Biochemist: This site poses a chemical problem: a helical surface that mixes long, positively charged side chains with small alanines and aromatic rings. The target is a DUF2258 domain-containing protein from the TACK group, and the binder is a 73-residue minibinder.

Target: MPTLSTGLIIAGAYADKLRRTLFAQLSDRVKSGEIDSKEVARAAAEVNQLLFNIIVEDLKMNKGDVVRVRVDYEIEGSQIKWNYSTLQLEAFKRIDDNQVMDVVKKRIQELG

Starting binder: GDEPIVSVSLDEDEENTLKLYYDEDRDRYYAEYGGETYYLDDDDENVEKLIDASGDDPEFGYPVDKFLFKILQ

Predicted complex (target, then binder):
């Protein structure tokens, strides 16, 4: 059962990354005509809708945060079937830039 | 005229590109994808969101997938 993984990616780019990753994984099957490119796009849109509800609506993440999505799928005939019980989402919130730079500046000053 | 309002490549292959146009004769938007044409009746919200998502700072890129799901059902 193949696995789709976005890797760590800026949350604002999750949907684009997922879709491009799925097309890359299935490129040979699309070129051979085994799977219609429209079916790949449909499948990506299906899971990206679910992830939008979770990442944006439920978790209220900012586009500058980071996520990683991992989910298995199978190919049944010419159709893509997500195995949603395998869906794993990692979510990372960005520390405020001003807070970070205050710490950096203090440590740099201590070098003097 | 002949230039698309929106052009979104779904992968590295140029033929796998979603394009949005406006048909002045019919006063309707239409999309081209996968060698097929999809006329849009009265859903300005989906068209507007697709245009916004193709801009310089789109919110999450998801409206592209929402639009694709609608036309590919």
């Amino acid at each position: 059962m193949p696995t789709l993984s976005t890797g760590l990616i800026i949350a604002g780019a999750y949907a684009d990354k997922l879709r491009r990753t799925l097309f890359a994984q299935l490129s040979d099957r699309v070129k051979s005509g085994e799977i219609d490119s429209k079916e790949v796009a449909r499948a990506a849109a299906e899971v990206n809708q679910l992830l939008f509800n979770i990442i944006v609506e439920d978790l209220k993440m900012n586009k500058g945060d980071v996520v990683r999505v991992r989910v298995d799928y199978e190919i049944e005939g010419s159709q893509i079937k997500w195995n949603y019980s395998t869906l794993q989402l990692e979510a990372f919130k960005r520390i405020d830039d001003n807070q970070v730079m205050d710490v950096v500046k203090k440590r740099i000053q201590e070098l003097g | 005229g002949d230039e698309p309002i929106v052009s979104v490549s779904l992968d590295e292959d140029e033929e796998n590109t979603l394009k949005l146009y406006y048909d002045e004769d019919r006063d309707r938007y239409y999309a081209e994808y996968g060698g097929e044409t999809y006329y849009l009746d009265d859903d300005d919200e989906n068209v507007e969101k697709l245009i916004d998502a193709s801009g310089d700072d789109p919110e999450f890129g998801y409206p592209v997938d929402k639009f694709l799901f609608k036309i590919l059902q």

Structural biologist: Every structure and binding outcome here is computed, not measured. Each design is compared with the incumbent, the best so far.

Biochemist: Does F60G/Y62F/F69L bind more tightly than the starting design?

Structural biologist: Yes, more tightly by prediction, and it becomes the incumbent. The binder's loop gives up F60's contacts around target Y14, while neighbouring E59 gains a salt bridge to target K63. In helix 2, F62 keeps the tyrosine's place against target N48, Q49 and F52, and L69 reaches target Q49 as well as A45. Elsewhere, binder D13 pairs with target K31. No single change can take the credit.

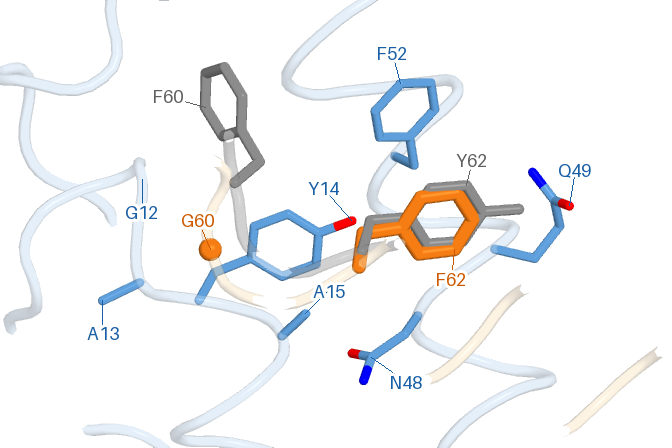
F60G and Y62F near target Y14, N48, Q49 and F52, with old side chains gray, new ones orange and target residues blue. Here and below, any dashes link polar atoms that lie close in one sampled model; the text goes by what most predictions agree on, which may be fewer bonds.

Biochemist: How does E36H/E59P affect the bound state?

Structural biologist: The modelled bound state is destabilised. H36, on strand 4, still touches target K38, but proline cannot replace E59's salt bridge to target K63, and binder D57 loses its own. Losing those charge pairs may explain it.

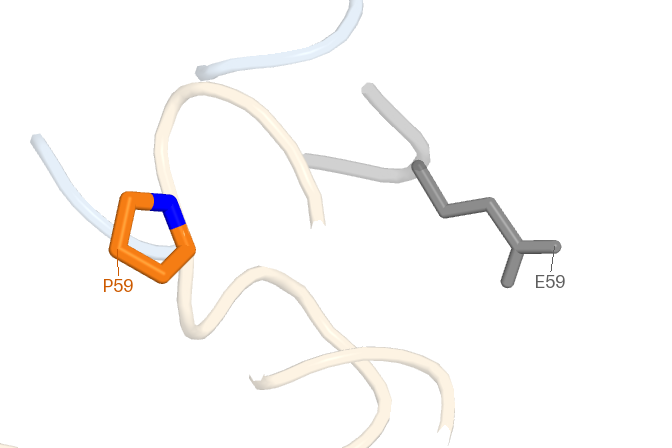
E59P, with the old binder laid onto the new pose.

Biochemist: Does P58E/V64W weaken or strengthen the association?

Structural biologist: It weakens it greatly in the prediction, leaving no reliable pose. In the incumbent, loop residue P58 touches target K63 and helix residue V64 meets target R19. Tryptophan may be too large there.

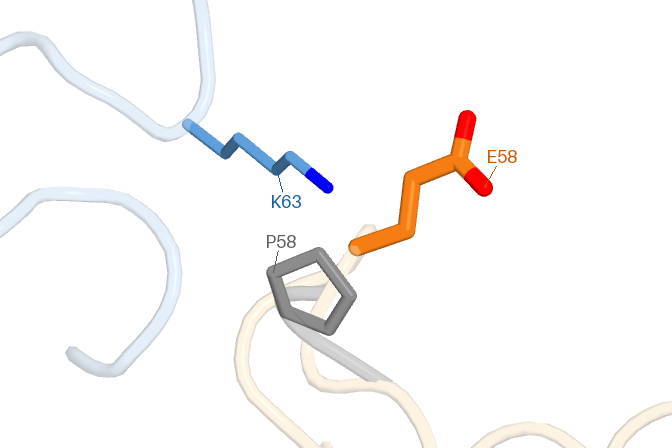
P58E beside target K63.

Biochemist: Does P4L/L69E bind more tightly than the incumbent?

Structural biologist: No, predicted binding is far weaker, with no dependable placement. Loop residue P4 has no steady contact, whereas L69 covers target A45 and Q49. A carboxylate against an alanine methyl probably costs hydration without gaining a partner.

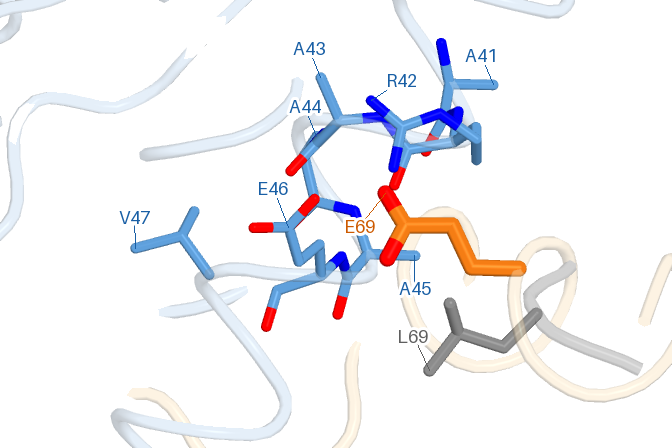
L69E laid onto the earlier pose, near target R42, A45 and E46.

Biochemist: What does L69Q/L72A do to the bound state?

Structural biologist: It is strongly destabilised in the model, and the pose is uncertain. Position 69 turns polar, while alanine shortens L72, which lies just past helix 2 against target K38 and A41. Both changes remove hydrophobic surface, the likely cost.

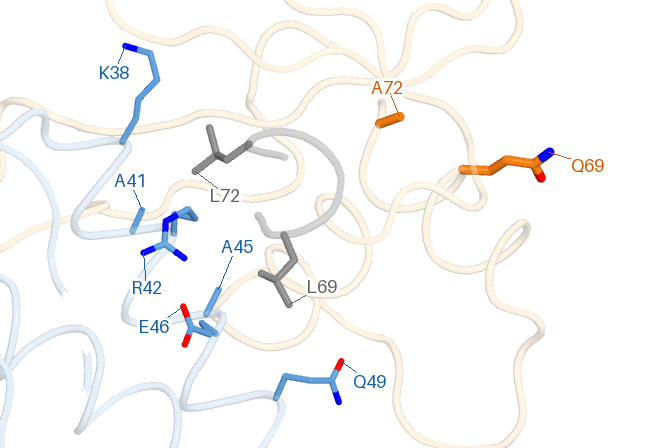
L69Q and L72A laid onto the earlier pose, near target K38, A41, A45 and Q49.

Biochemist: Does L10F/F62V/L68S strengthen the association or weaken it?

Structural biologist: The prediction is a large weakening, without a trustworthy complex. Loop residue L10 rests against target R19 and F23, F62 lies against target F52, and L68 grazes target R19, A41 and A45. Shrinking both helix residues may leave gaps.

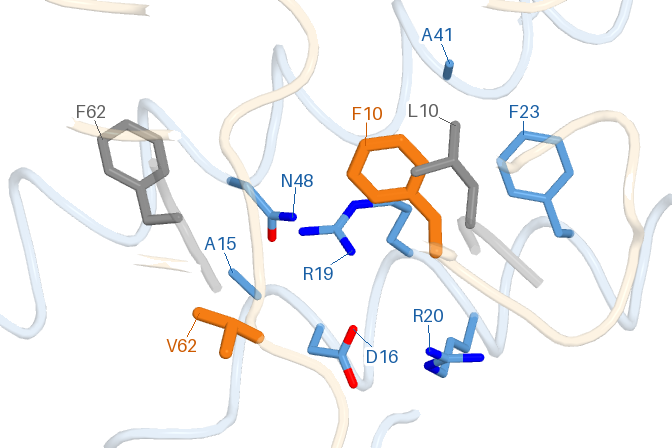
F62V and L10F laid onto the earlier pose, near target R19, F23 and N48.

Biochemist: Is E59W/L72Q a tighter binder?

Structural biologist: No, it is predicted to bind much less tightly, and its position is unresolved. Tryptophan removes the charge that pairs with target K63, and glutamine puts a polar group where leucine covers target A41. Either could hurt.

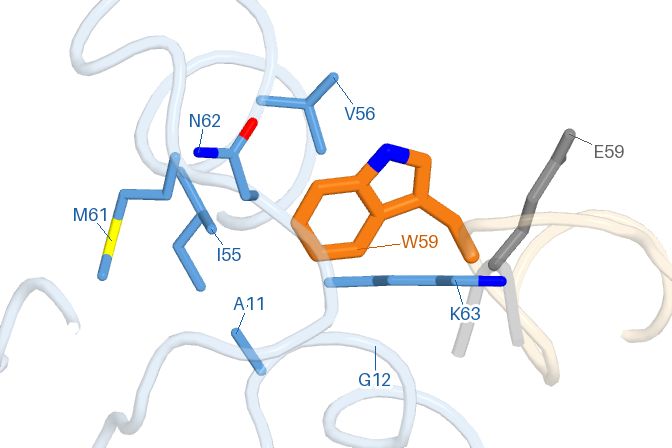
E59W near target V56, N62 and K63.

Biochemist: How would you characterise the impact of G60T/L68Y?

Structural biologist: The computed bound state is greatly destabilised, with no settled pose. G60 has no steady contact, but threonine may restrict its loop. Tyrosine may crowd the space that L68 occupies beside target A41 and A45.

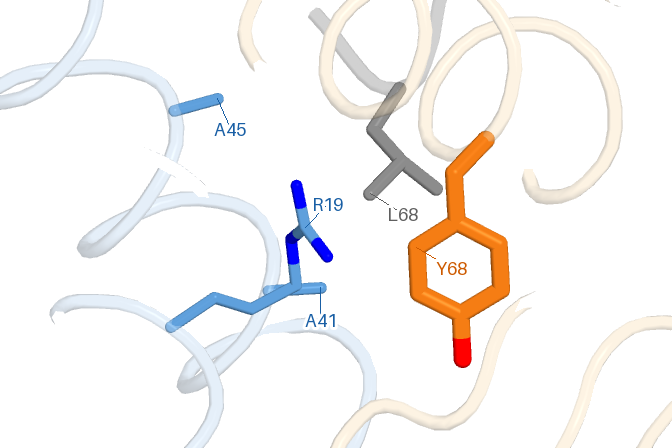
L68Y near target R19, A41 and A45.

Biochemist: Does G60F/F62V weaken or strengthen the association?

Structural biologist: It weakens it, by prediction. F60 recovers its original contacts around target Y14, but V62 touches target Y14 and F52 while letting go of N48 and Q49. The salt bridges to target K31 and K63 from binder D13 and E59 also disappear, although binder E12 gains one to target R20. Restoring one ring apparently does not repay these losses.

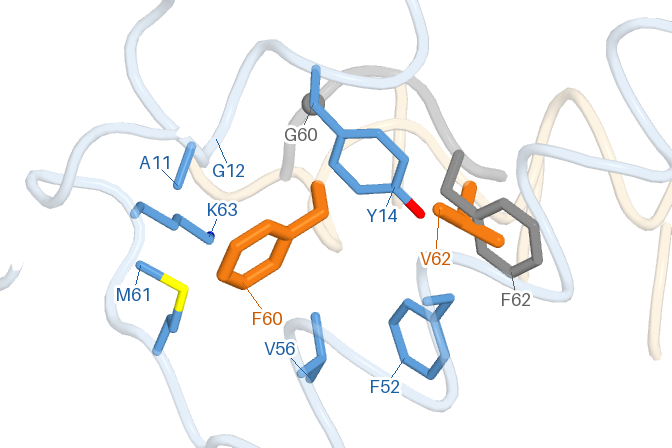
G60F and F62V near target Y14, F52 and K63.

Biochemist: Does E12V/G61L bind more tightly than the incumbent?

Structural biologist: No, far less tightly in the model, which cannot place it reliably. Loop residue E12 only brushes target R20, but G61's backbone hydrogen-bonds to target R19. A side chain there may obstruct that approach or distort the loop.

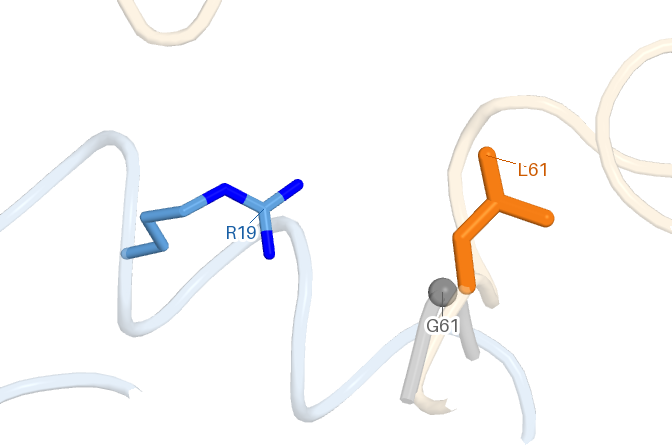
G61L beside target R19.

Biochemist: How does the bound state respond to E12S/L72R?

Structural biologist: It is predicted to be much less stable, with no convincing pose. Serine removes an acid near target R20, and arginine replaces the leucine against target K38 and A41, bringing like charges together. Repulsion is plausible, though designs with neutral alanine or glutamine there also suffer, suggesting that leucine's packing matters.

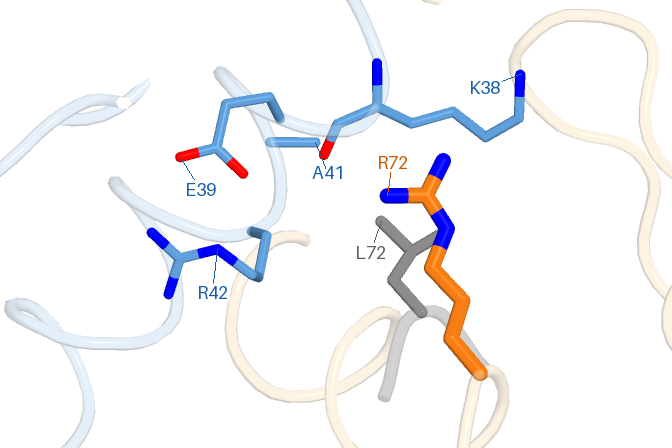
L72R laid onto the earlier pose, near target K38, A41 and R42.

Biochemist: Does L10D/P58F/D65I strengthen or weaken the association?

Structural biologist: Modelled association is far weaker, and the arrangement is uncertain. Binder D65, in helix 2, forms a salt bridge with target R19 and a hydrogen bond with target N48; isoleucine can do neither. Aspartate also puts charge beside target F23, and position 58 gains bulk near target K63.

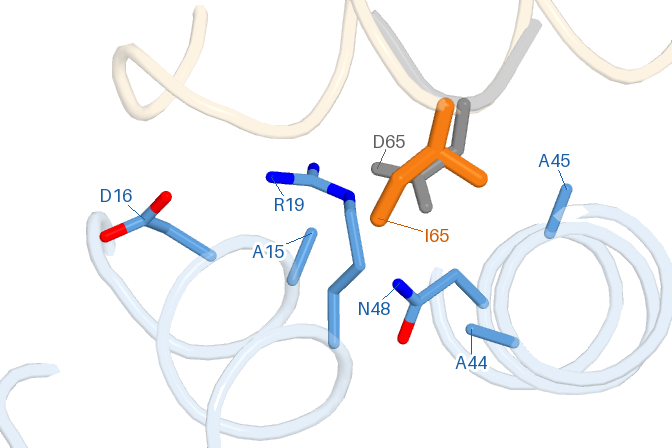
D65I laid onto the earlier pose, near target R19, A45 and N48.

Biochemist: Does L10E/G60F give tighter binding?

Structural biologist: No, much weaker predicted binding, with no dependable pose. The earlier designs with F60 keep a pose, so suspicion falls on glutamate, a poor substitute for leucine against the ring of target F23.

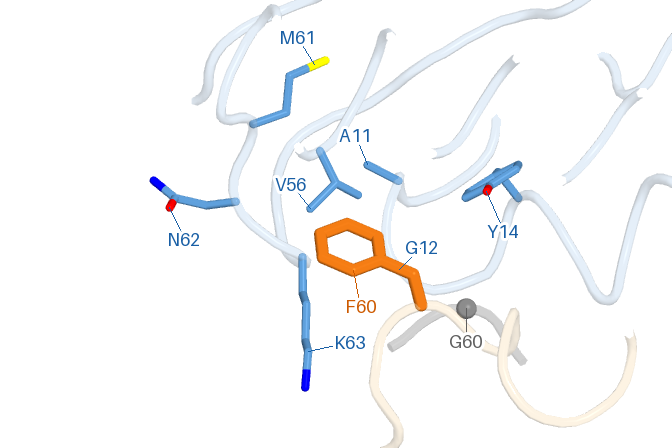
G60F near target Y14, V56 and K63.

Biochemist: What is the impact of E59D/D65L on the bound state?

Structural biologist: It is greatly destabilised in the prediction, and the binder's placement is unclear. Position 59 keeps its charge for target K63 but has less reach. Leucine at 65 gives up the polar bonds to target R19 and N48, probably the greater loss.

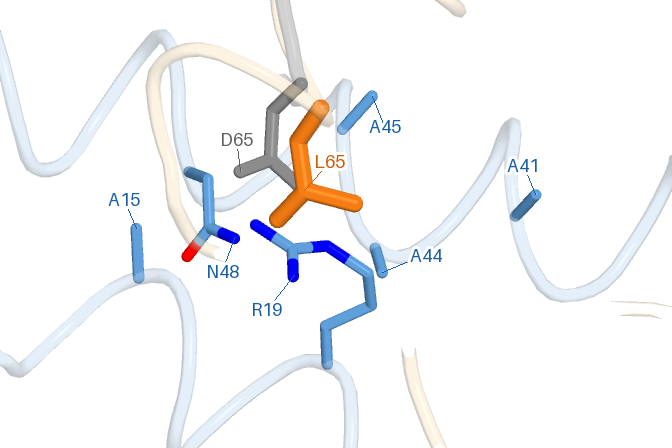
D65L laid onto the earlier pose, near target R19, A45 and N48.

Biochemist: Does L10F/P58G weaken or strengthen the association?

Structural biologist: It strengthens the predicted association, and this design becomes the incumbent. F10 keeps leucine's partners, target R19 and F23, offering a flat ring that may suit both. G58 lets go of target K63. Binder Y33, L68 and L72 gain contacts with target S37, A41 and R42 respectively, while binder S9 and D11 lose backbone hydrogen bonds to target R20. Either change could be responsible, but L10F now looks an unlikely culprit in L10F/F62V/L68S.

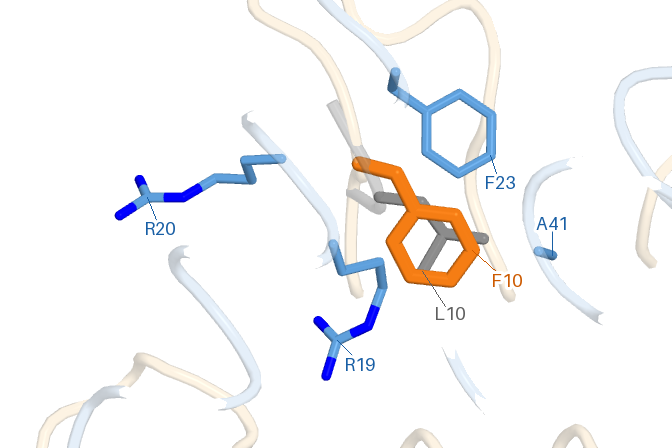
L10F near target R19, R20 and F23.

Biochemist: Does D11G/G58P bind more tightly than this incumbent?

Structural biologist: No, far less tightly by prediction, with no credible pose. Neither loop residue has a steady target contact in the incumbent, so contacts do not explain it; altered loop flexibility might.

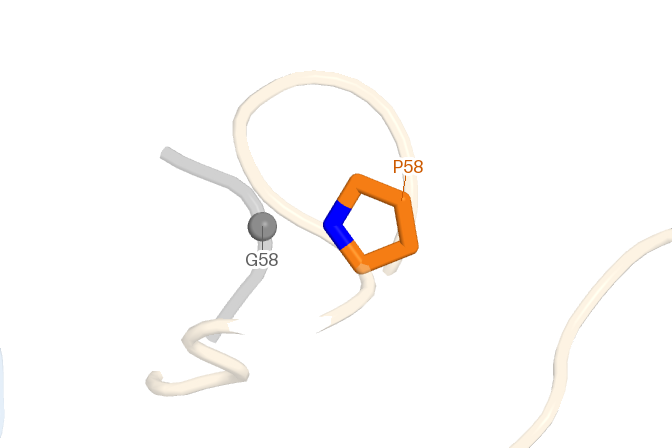
G58P laid onto the earlier pose.

Biochemist: How does S9M/D43N/G58P affect the bound state?

Structural biologist: The modelled bound state is strongly destabilised. M9, on strand 1, only skims target R20, and loop residues N43 and P58 make no steady contact. Binder D13 loses its salt bridge to target K31, and binder D57 approaches the like-charged target D16. Both designs restoring proline fare badly, hinting that glycine suits position 58 alongside F10.

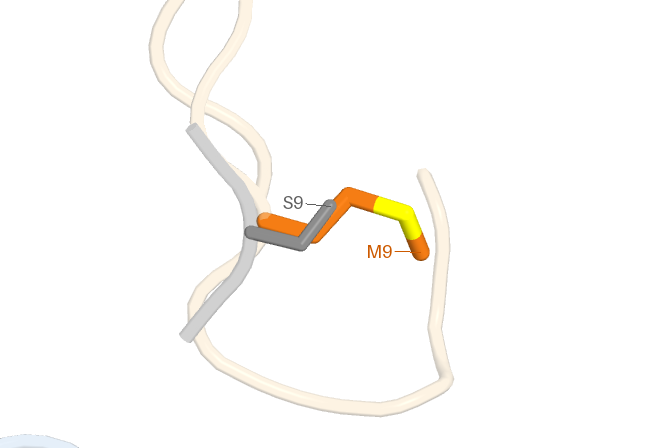
S9M on the binder.

Biochemist: Does R26E/K49E strengthen or weaken the association?

Structural biologist: It strengthens it in the prediction and becomes the incumbent. Neither position, in a loop and in helix 1, has steady target contact before or after, so contacts offer no explanation. A more negative binder may be better attracted to this arginine- and lysine-rich site.

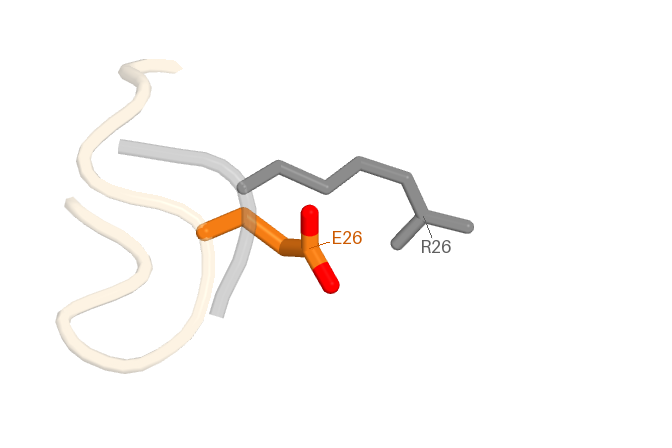
R26E on the binder.

Biochemist: Which design is best overall?

Structural biologist: That one, carrying F60G/Y62F/F69L, L10F/P58G and R26E/K49E. It is predicted to bind far better than the start, with a confidently modelled interface.

Final binder: GDEPIVSVSFDEDEENTLKLYYDEDEDRYYAEYGGETYYLDDDDENVEELIDASGDDGEGGFPVDKFLLKILQ

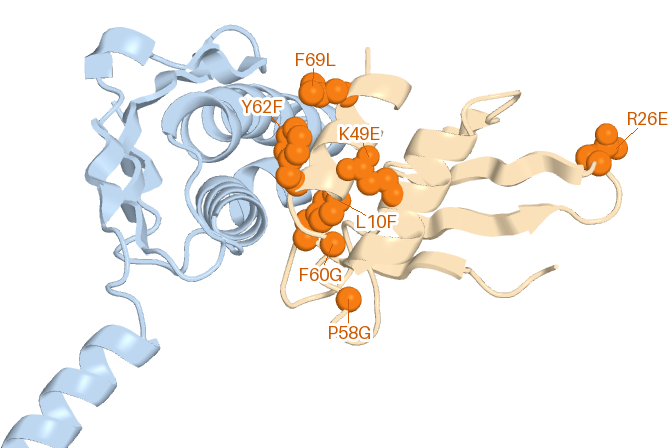
The final complex, with the target pale blue, the binder pale orange and side chains that differ from the start as orange spheres.

Biochemist: So what does this target want from a binder?

Structural biologist: The predictions favor hydrophobic contacts along helix 2 and just beyond: binder F62 against target N48, Q49 and F52, and leucines at 68, 69 and 72 over target A41 and A45. Among them, binder D65 supplies a carboxylate for target R19 and N48, and V64 a compact contact with R19. Binder F10 covers target R19 and F23, Y33 hydrogen-bonds to the backbone of target S37, D13 pairs with target K31, and G61's backbone bonds to target D16 and R19. Glycines at binder 58 and 60 and extra negative charge away from the interface accompany the gains.

The predictions disfavor acids at binder position 10, polar replacements for the interface leucines, hydrophobic replacements for D65, a small side chain at 62, and added bulk at 61, 64 or 68. Because the changes always come in groups, each preference remains an inference.